Mutating a nanobody against a MucBP domain

The target was a MucBP domain-containing protein from Lactobacillaceae, possibly a single domain of a longer chain. The site was a stretch of beta strands and the loops beside them.

Target sequence: MEKGSVDVIYVDEHGNVLPGGDLTVVKDNVPVGESYSTTQKDFAGYTFVRMGTGSADVSGKVTPGTQHVIYVYSKNLDPVPEIKRGTVTVVYVDE

Starting nanobody: QVQLQESGGGLVQAGGSLRLSCAASGSIFRILDTDWDRQAPGKQRELVATINSLGRTNYADSVKGRFTISRDNAKNTVYLQMNSLKPEDTAVYYCNAFAFIGYGSWDRYWGQGTQVTVSS

Structure prediction before any mutation:
Amino acid sequence: MEKGSVDVIYVDEHGNVLPGGDLTVVKDNVPVGESYSTTQKDFAGYTFVRMGTGSADVSGKVTPGTQHVIYVYSKNLDPVPEIKRGTVTVVYVDE
Amino acid sequence: QVQLQESGGGLVQAGGSLRLSCAASGSIFRILDTDWDRQAPGKQRELVATINSLGRTNYADSVKGRFTISRDNAKNTVYLQMNSLKPEDTAVYYCNAFAFIGYGSWDRYWGQGTQVTVSS
């Protein structure tokens, strides 16, 4: 009986795994032809941009071997700088 | 370029054992799985065993309990220990890996194969 597996991973454009995006098995050695689905996730400071080249479809039918569903994200570029001012307390005594 | 090279094949009598190796070289950033496939003359290539990046293994029904796939990350090498070999296991064994080699591209890379011949 032919079997297959499906996993999902969430990476940046350089192939680095995002925090909480580690490889997760979706279907483990199930009969070929079984349906699978994956979901896009939200990652703070990142925006989804595309599926990885060579990624399996986000949902579909299991094929022999392992299909990898690869979500690719770009790090957001424009945090507004928050300027934290140093606080200096100067005490003057007159008198 | 990623390159995979199999070794360890040969001639063995039924009931014997062999250990195949699949060494990966080149600029490999991340491998998601490594598989062993086999193809006997005149037959379709079939998946034999797979190991993913978490170490999860899966096997074709025809080899379960006899074959064991394992990985040595320090050597960037995957092994297939083949015990209790049968004449039906005679085939060219291919390793392959799904990997990221940089620059936003994921693909499957194949070795050239190693012959295993099991005599009765």
């Amino acid at each position: 009986m032919e079997k297959g597996s499906v996993d999902v991973i969430y990476v940046d454009e350089h192939g680095n795994v995002l925090p909480g995006g580690d490889l997760t098995v979706v279907k483990d050695n199930v009969p070929v032809g079984e349906s699978y689905s994956t979901t896009q996730k939200d990652f703070a400071g990142y925006t989804f941009v595309r599926m990885g080249t060579g990624s399996a479809d986000v949902s579909g039918k299991v094929t022999p071997g392992t299909q990898h569903v690869i979500y690719v994200y770009s790090k957001n570029l424009d945090p507004v700088p928050e300027i934290k001012r140093g606080t200096v307390t100067v005490v003057y005594v007159d008198e | 370029q990623v390159q995979l090279q199999e070794s360890g094949g040969g001639l063995v009598q039924a009931g014997g054992s062999l250990r195949l190796s699949c060494a990966a070289s080149g600029s490999i950033f991340r491998i998601l799985d490594t598989d062993w496939d086999r193809q006997a003359p005149g037959k379709q290539r079939e998946l034999v065993a797979t190991i993913n990046s978490l170490g999860r293994t899966n096997y074709a029904d025809s080899v379960k309990g006899r074959f064991t796939i394992s990985r040595d990350n320090a050597k960037n090498t995957v092994y297939l220990q083949m015990n209790s070999l049968k004449p039906e296991d005679t085939a060219v064994y291919y390793c392959n890996a799904f990997a990221f080699i940089g620059y936003g591209s994921w693909d499957r890379y194949w070795g050239q194969g190693t012959q295993v011949t099991v005599s009765s």

Residues are numbered sequentially along each chain, without an antibody scheme. Structures and outcomes alike were computed rather than measured, so any gain, loss or lack of change in binding was a computational prediction.

The target's strands presented I9, H68 and I70 to the nanobody's L32, D33 and F98. Nearby, the target's H14 to V17 loop met the binder's F29, R30 and F100. CDR2 covered the target's L23, D28 and N29, while CDR3 hydrogen-bonded to its T53. Each candidate was built on and compared with the incumbent, the best design so far, initially the starting nanobody.

The first candidate combined F to Y at position 29 with L to I at position 32, and was strongly disfavored by the calculation. In CDR1, Y29 left the target's G15 and N16, while I32 kept H68 and I70 but exchanged I9 for L23. The binder's G104 also lost its backbone hydrogen bond to T53. Either the added hydroxyl or the altered branching could have unsettled the fit.

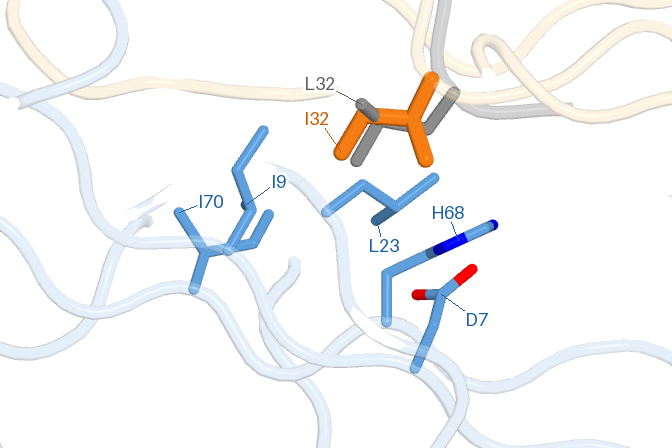
L to I at position 32 near target I9, L23, H68 and I70, with the old side chain gray, the new one orange and target residues blue. Throughout, dashed lines are the polar contacts of just the one model drawn; only those that persist from model to model count as bonds in the text.

D to Y at position 33, with S to A at position 53, gave a much poorer predicted binder. D33 had hydrogen-bonded to the target's H68, whereas S53, in CDR2, had only grazed L23. The mutant could not be placed reliably, so crowding by the tyrosine was only a guess.

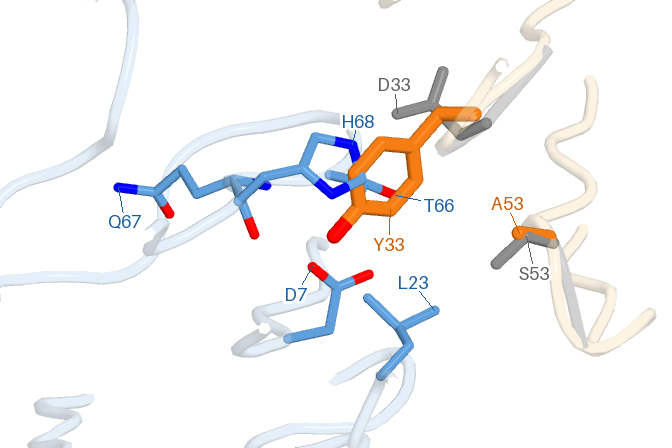
Y33 and A53 laid onto the incumbent's pose, near target D7, L23, T66 and H68.

With R to W at position 30 alone, predicted binding was far weaker. Tryptophan still lay against the target's V17 but lacked arginine's hydrogen bond to the G15 backbone. The binder's F29 lost its packing, and G104 its bond to T53. A rigid, bulky ring seemed a poor match for this loop.

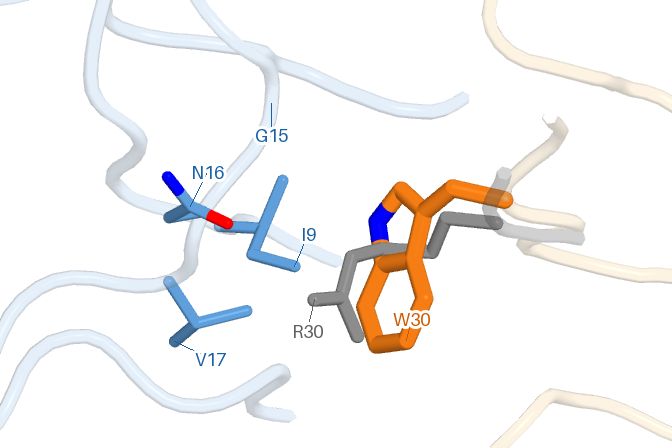
R to W at position 30, beside target G15, N16 and V17.

D to H at position 33 was also heavily disfavored. Histidine preserved the hydrogen bond to the target's H68 and added packing on T66, but the binder's F29 left N16 and G104 lost its T53 bond. The larger side chain may have held its local partner at the expense of the wider fit.

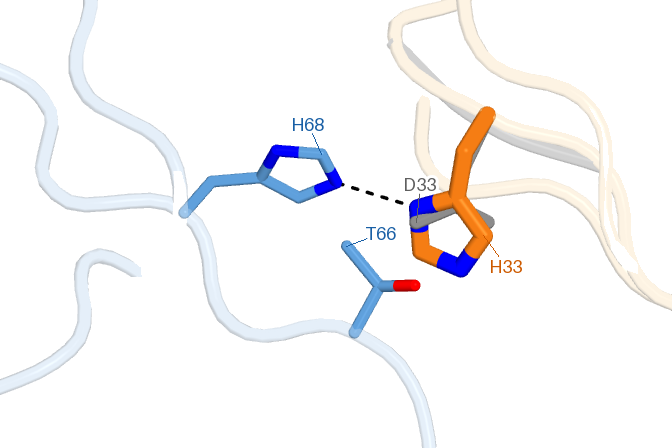
D to H at position 33, with target T66 and H68.

Pairing D to L at position 33 with F to L at position 98 made predicted binding much weaker. No trustworthy pose emerged. Leucine could not supply D33's hydrogen bond, and in CDR3 it replaced a ring that had covered the target's G54, H68 and I70. Either loss might have mattered.

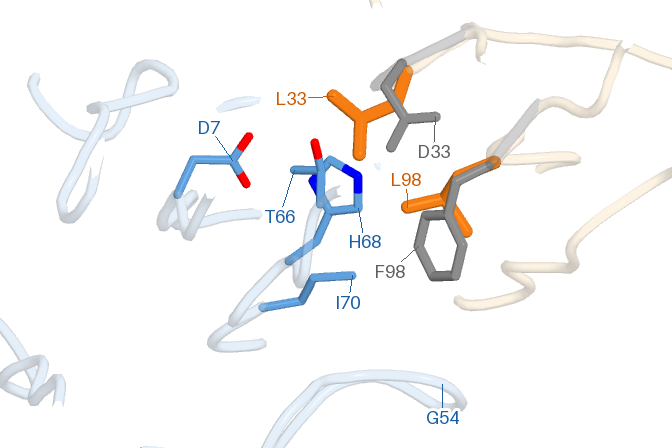
L33 and L98 overlaid on the incumbent's pose, near target G54, T66, H68 and I70.

N to F at position 58, with G to D at position 104, left predicted binding about the same. F58 gave up the hydrogen bond to the target's D28 and packed against K3 and N29. D104 traded the T53 backbone bond for a salt bridge to the target's R50. Gains and losses may have cancelled, and the incumbent stayed.

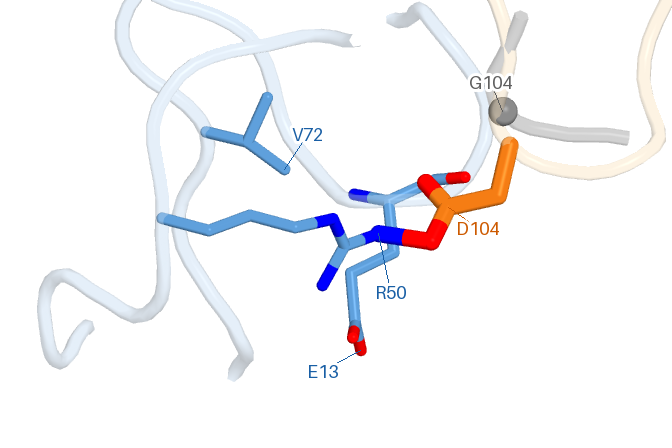
G to D at position 104, with target E13, R50 and V72.

The calculation strongly disfavored L to F at position 32 combined with G to D at position 104, and gave no dependable pose. Since D104 had just been tolerated in another pairing, suspicion fell on the phenylalanine, perhaps too large for leucine's place against the target's I9, H68 and I70.

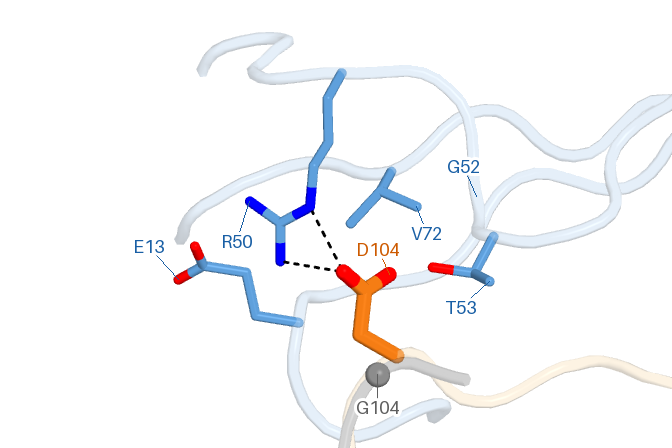
G to D at position 104, near target E13, R50, G52 and T53.

R to Q at position 56 and F to I at position 100 together made a poorer predicted binder. Neutral Q56 lost the salt bridge to the target's D28 and merely brushed V25. I100 no longer held H14 and G15, where the flat ring had rested. Both mutations removed contacts, so their costs could not be separated.

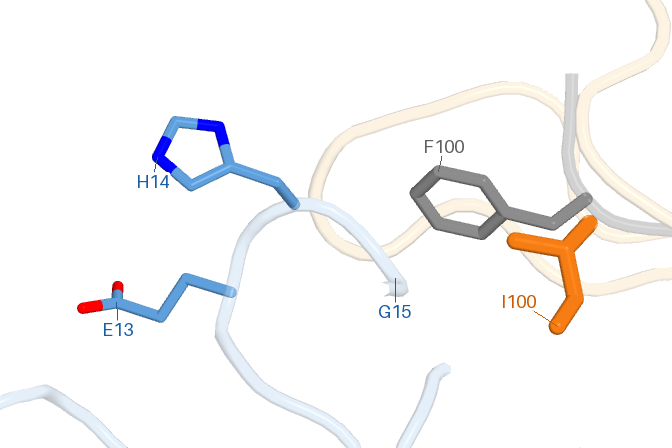
F to I at position 100, beside target E13, H14 and G15.

Predicted binding also weakened with T to S at position 50 plus R to L at position 56. Position 50 remained marginal, near the target's T66. L56 packed on V25 and D28 without a salt bridge, and the binder's N58 switched its hydrogen bonding from D28 to S5 and T66. A new backbone bond from the binder's T57 to N29 did not rescue the candidate, again suggesting that the positive charge was useful.

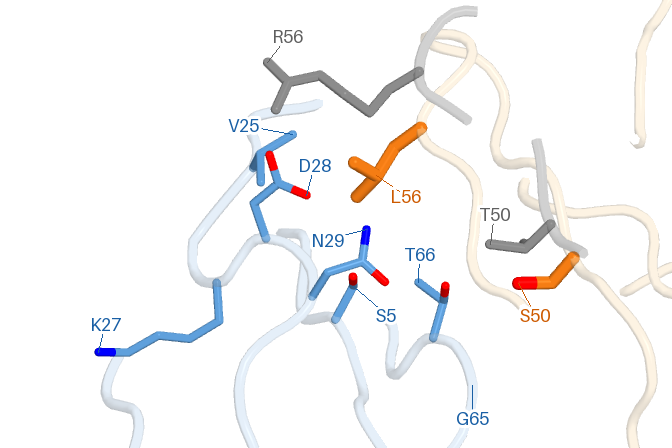
R to L at position 56 and T to S at position 50, near target V25, D28, G65 and T66.

R to S at position 30, with S to G at position 105, was a far poorer predicted binder. Serine, perhaps too short, lost the target's G15 and V17, and the binder's F29 came away too. Position 105 still only skimmed T53, although glycine could have loosened CDR3. The binder's G104 gained a backbone bond to E13, while its N58 lost the bond to D28.

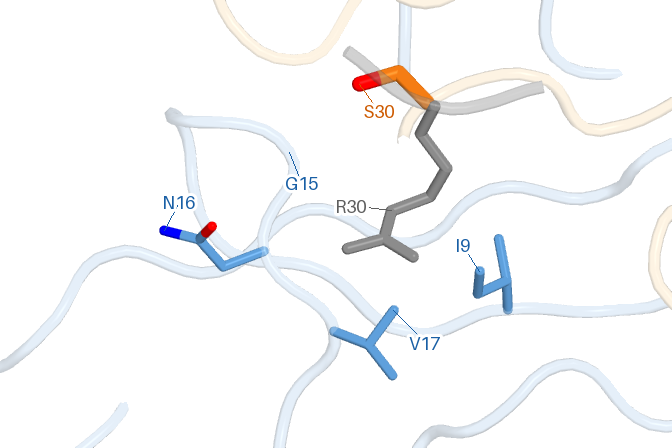
R to S at position 30, with target G15, N16 and V17.

Y to H at position 59 and F to Y at position 98 were sharply disfavored together. Position 59 made no lasting contact either way. Y98 kept the target's H68 but lost G54 and I70, and the nanobody shifted, its R30 leaving G15 for D22. A hydroxyl beside the nonpolar I70 was a plausible cause, though it was not tested alone.

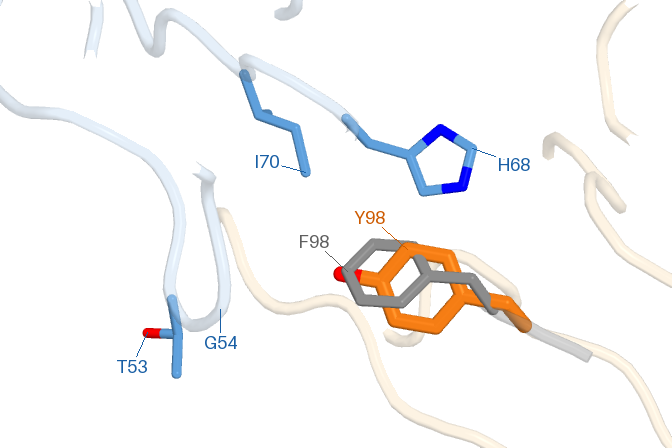
F to Y at position 98, with target T53, G54, H68 and I70.

S to R at position 53 made predicted binding stronger. Where serine had scarcely reached the target's L23, arginine packed on it and formed a salt bridge with D22. Its long aliphatic stem and charged tip apparently suited these adjacent nonpolar and acidic residues. Elsewhere, the binder's R30 gained a hydrogen bond to N16 and G104 one to E13, although F29 lost its packing. This candidate became the incumbent.

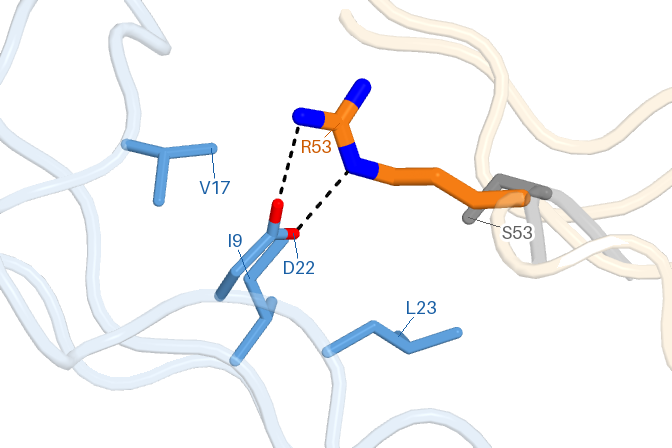
S to R at position 53, beside target D22 and L23.

N to R at position 52, with Y to H at position 103, was disfavored. R52 exchanged packing on the target's L23 for contact with T66, a hydrogen bond to S5 and a salt bridge to D28. Position 103 stayed at the fringe of E13. The binder's N58 lost its own bond to D28, so the new arginine may have competed for a partner already occupied.

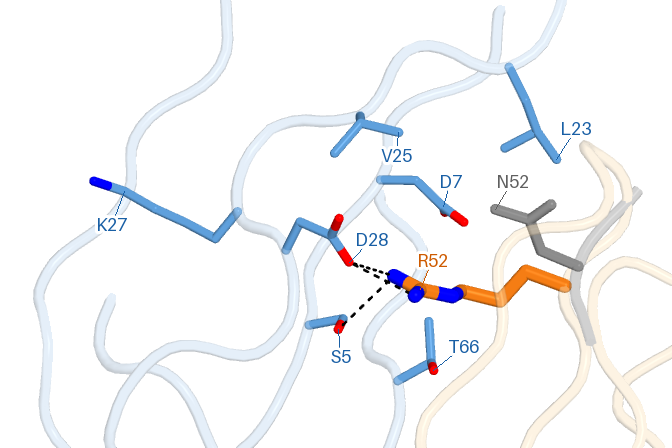
N to R at position 52, among target S5, L23, D28 and T66.

F to Y at position 98 plus F to R at position 100 gave much weaker predicted binding. The phenylalanines had rested on the target's H68 and on H14 and G15, respectively. With both positions more polar, no reliable pose was found, leaving the cause unresolved.

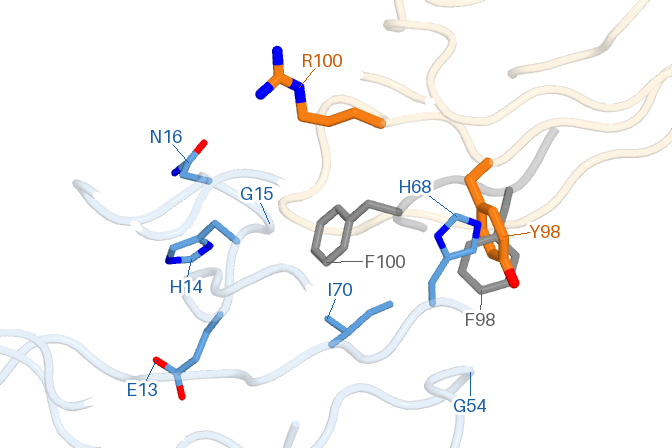
Y98 and R100 superposed on the incumbent's pose, near target H14, G15, H68 and I70.

R to N at position 30, with L to I at position 54, produced a better predicted binder. Asparagine dropped the bond to the target's N16 but kept the one to the G15 backbone, which tryptophan and serine had both missed. The binder's F29 settled back onto G15 and N16, and I54 packed on L23 as leucine had. A compact amide may have left room for F29, but neither mutation was isolated. Both were carried forward.

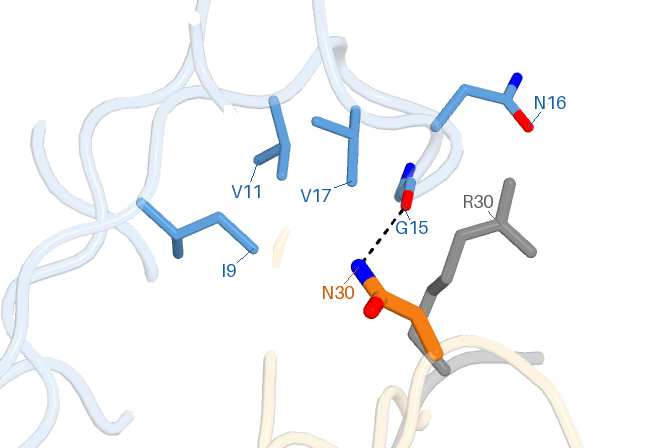
R to N at position 30, with target G15, N16 and V17.

D to S at position 33 made no appreciable difference to predicted binding. Serine packed less against the target's H68 but retained the hydrogen bond. Considering histidine, tyrosine and leucine too, this position seemed to need a small polar side chain, with charge optional. The incumbent kept D33.

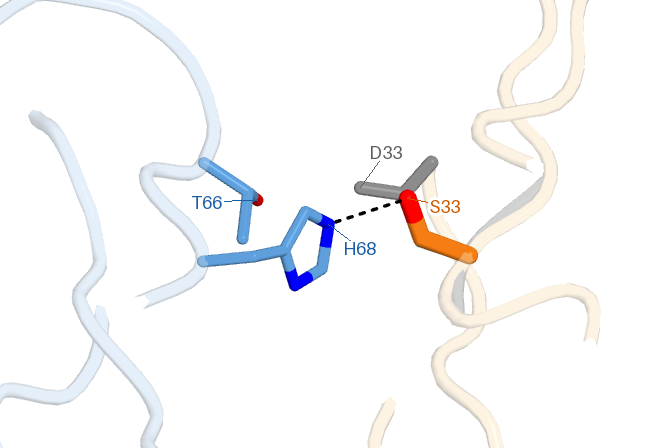
D to S at position 33, with target T66 and H68.

A to L at position 99, together with Y to N at position 103, was favored by the calculation, and both mutations were kept. Neither new CDR3 residue touched the target consistently, and Y103's slight contact with E13 disappeared, as did some packing by the binder's F98 and W106. The contacts did not explain the gain.

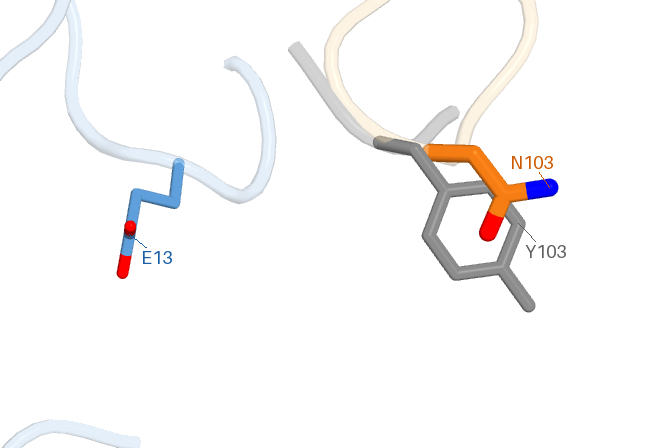
Y to N at position 103, near target E13.

That candidate was the best overall, carrying N30, R53, I54, L99 and N103. It was a far better predicted binder than the starting nanobody, with a confidently modelled interface.

Final nanobody: QVQLQESGGGLVQAGGSLRLSCAASGSIFNILDTDWDRQAPGKQRELVATINRIGRTNYADSVKGRFTISRDNAKNTVYLQMNSLKPEDTAVYYCNAFLFIGNGSWDRYWGQGTQVTVSS

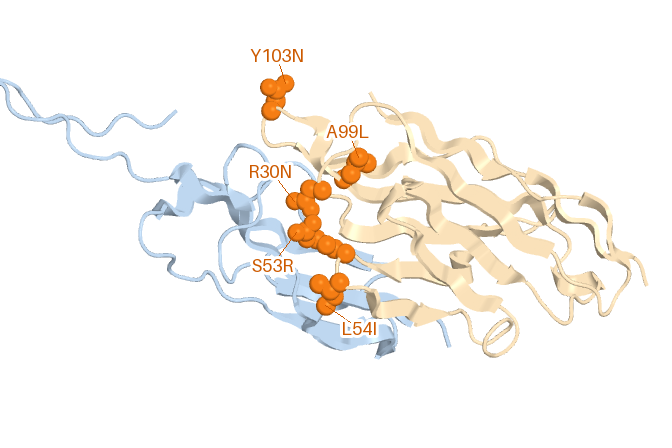
The final complex, with the target pale blue, the nanobody pale orange and side chains that differ from the start as orange spheres.

For this target, the predictions favored a closely fitted nonpolar center: binder L32, F98 and W106 over target I9, V11, H68 and I70, with a small hydrogen-bonding residue at position 33 facing H68. Against the target's H14 to N16 loop, they favored phenylalanines at 29 and 100 and a side chain at 30 able to bond to the G15 backbone. In CDR2, they favored arginines at 53 and 56 for the target's D22 and D28, with an aliphatic residue at 54 on L23. The best design also kept CDR3 backbone bonds to the target's T53.

The calculations argued against bulky rings at 30 or 33 and, less certainly because the mutations came in pairs, against replacing L32 or F98, removing the charge at 56, or adding another arginine beside D28. New contacts alone did not ensure stronger predicted binding, particularly when they displaced existing ones.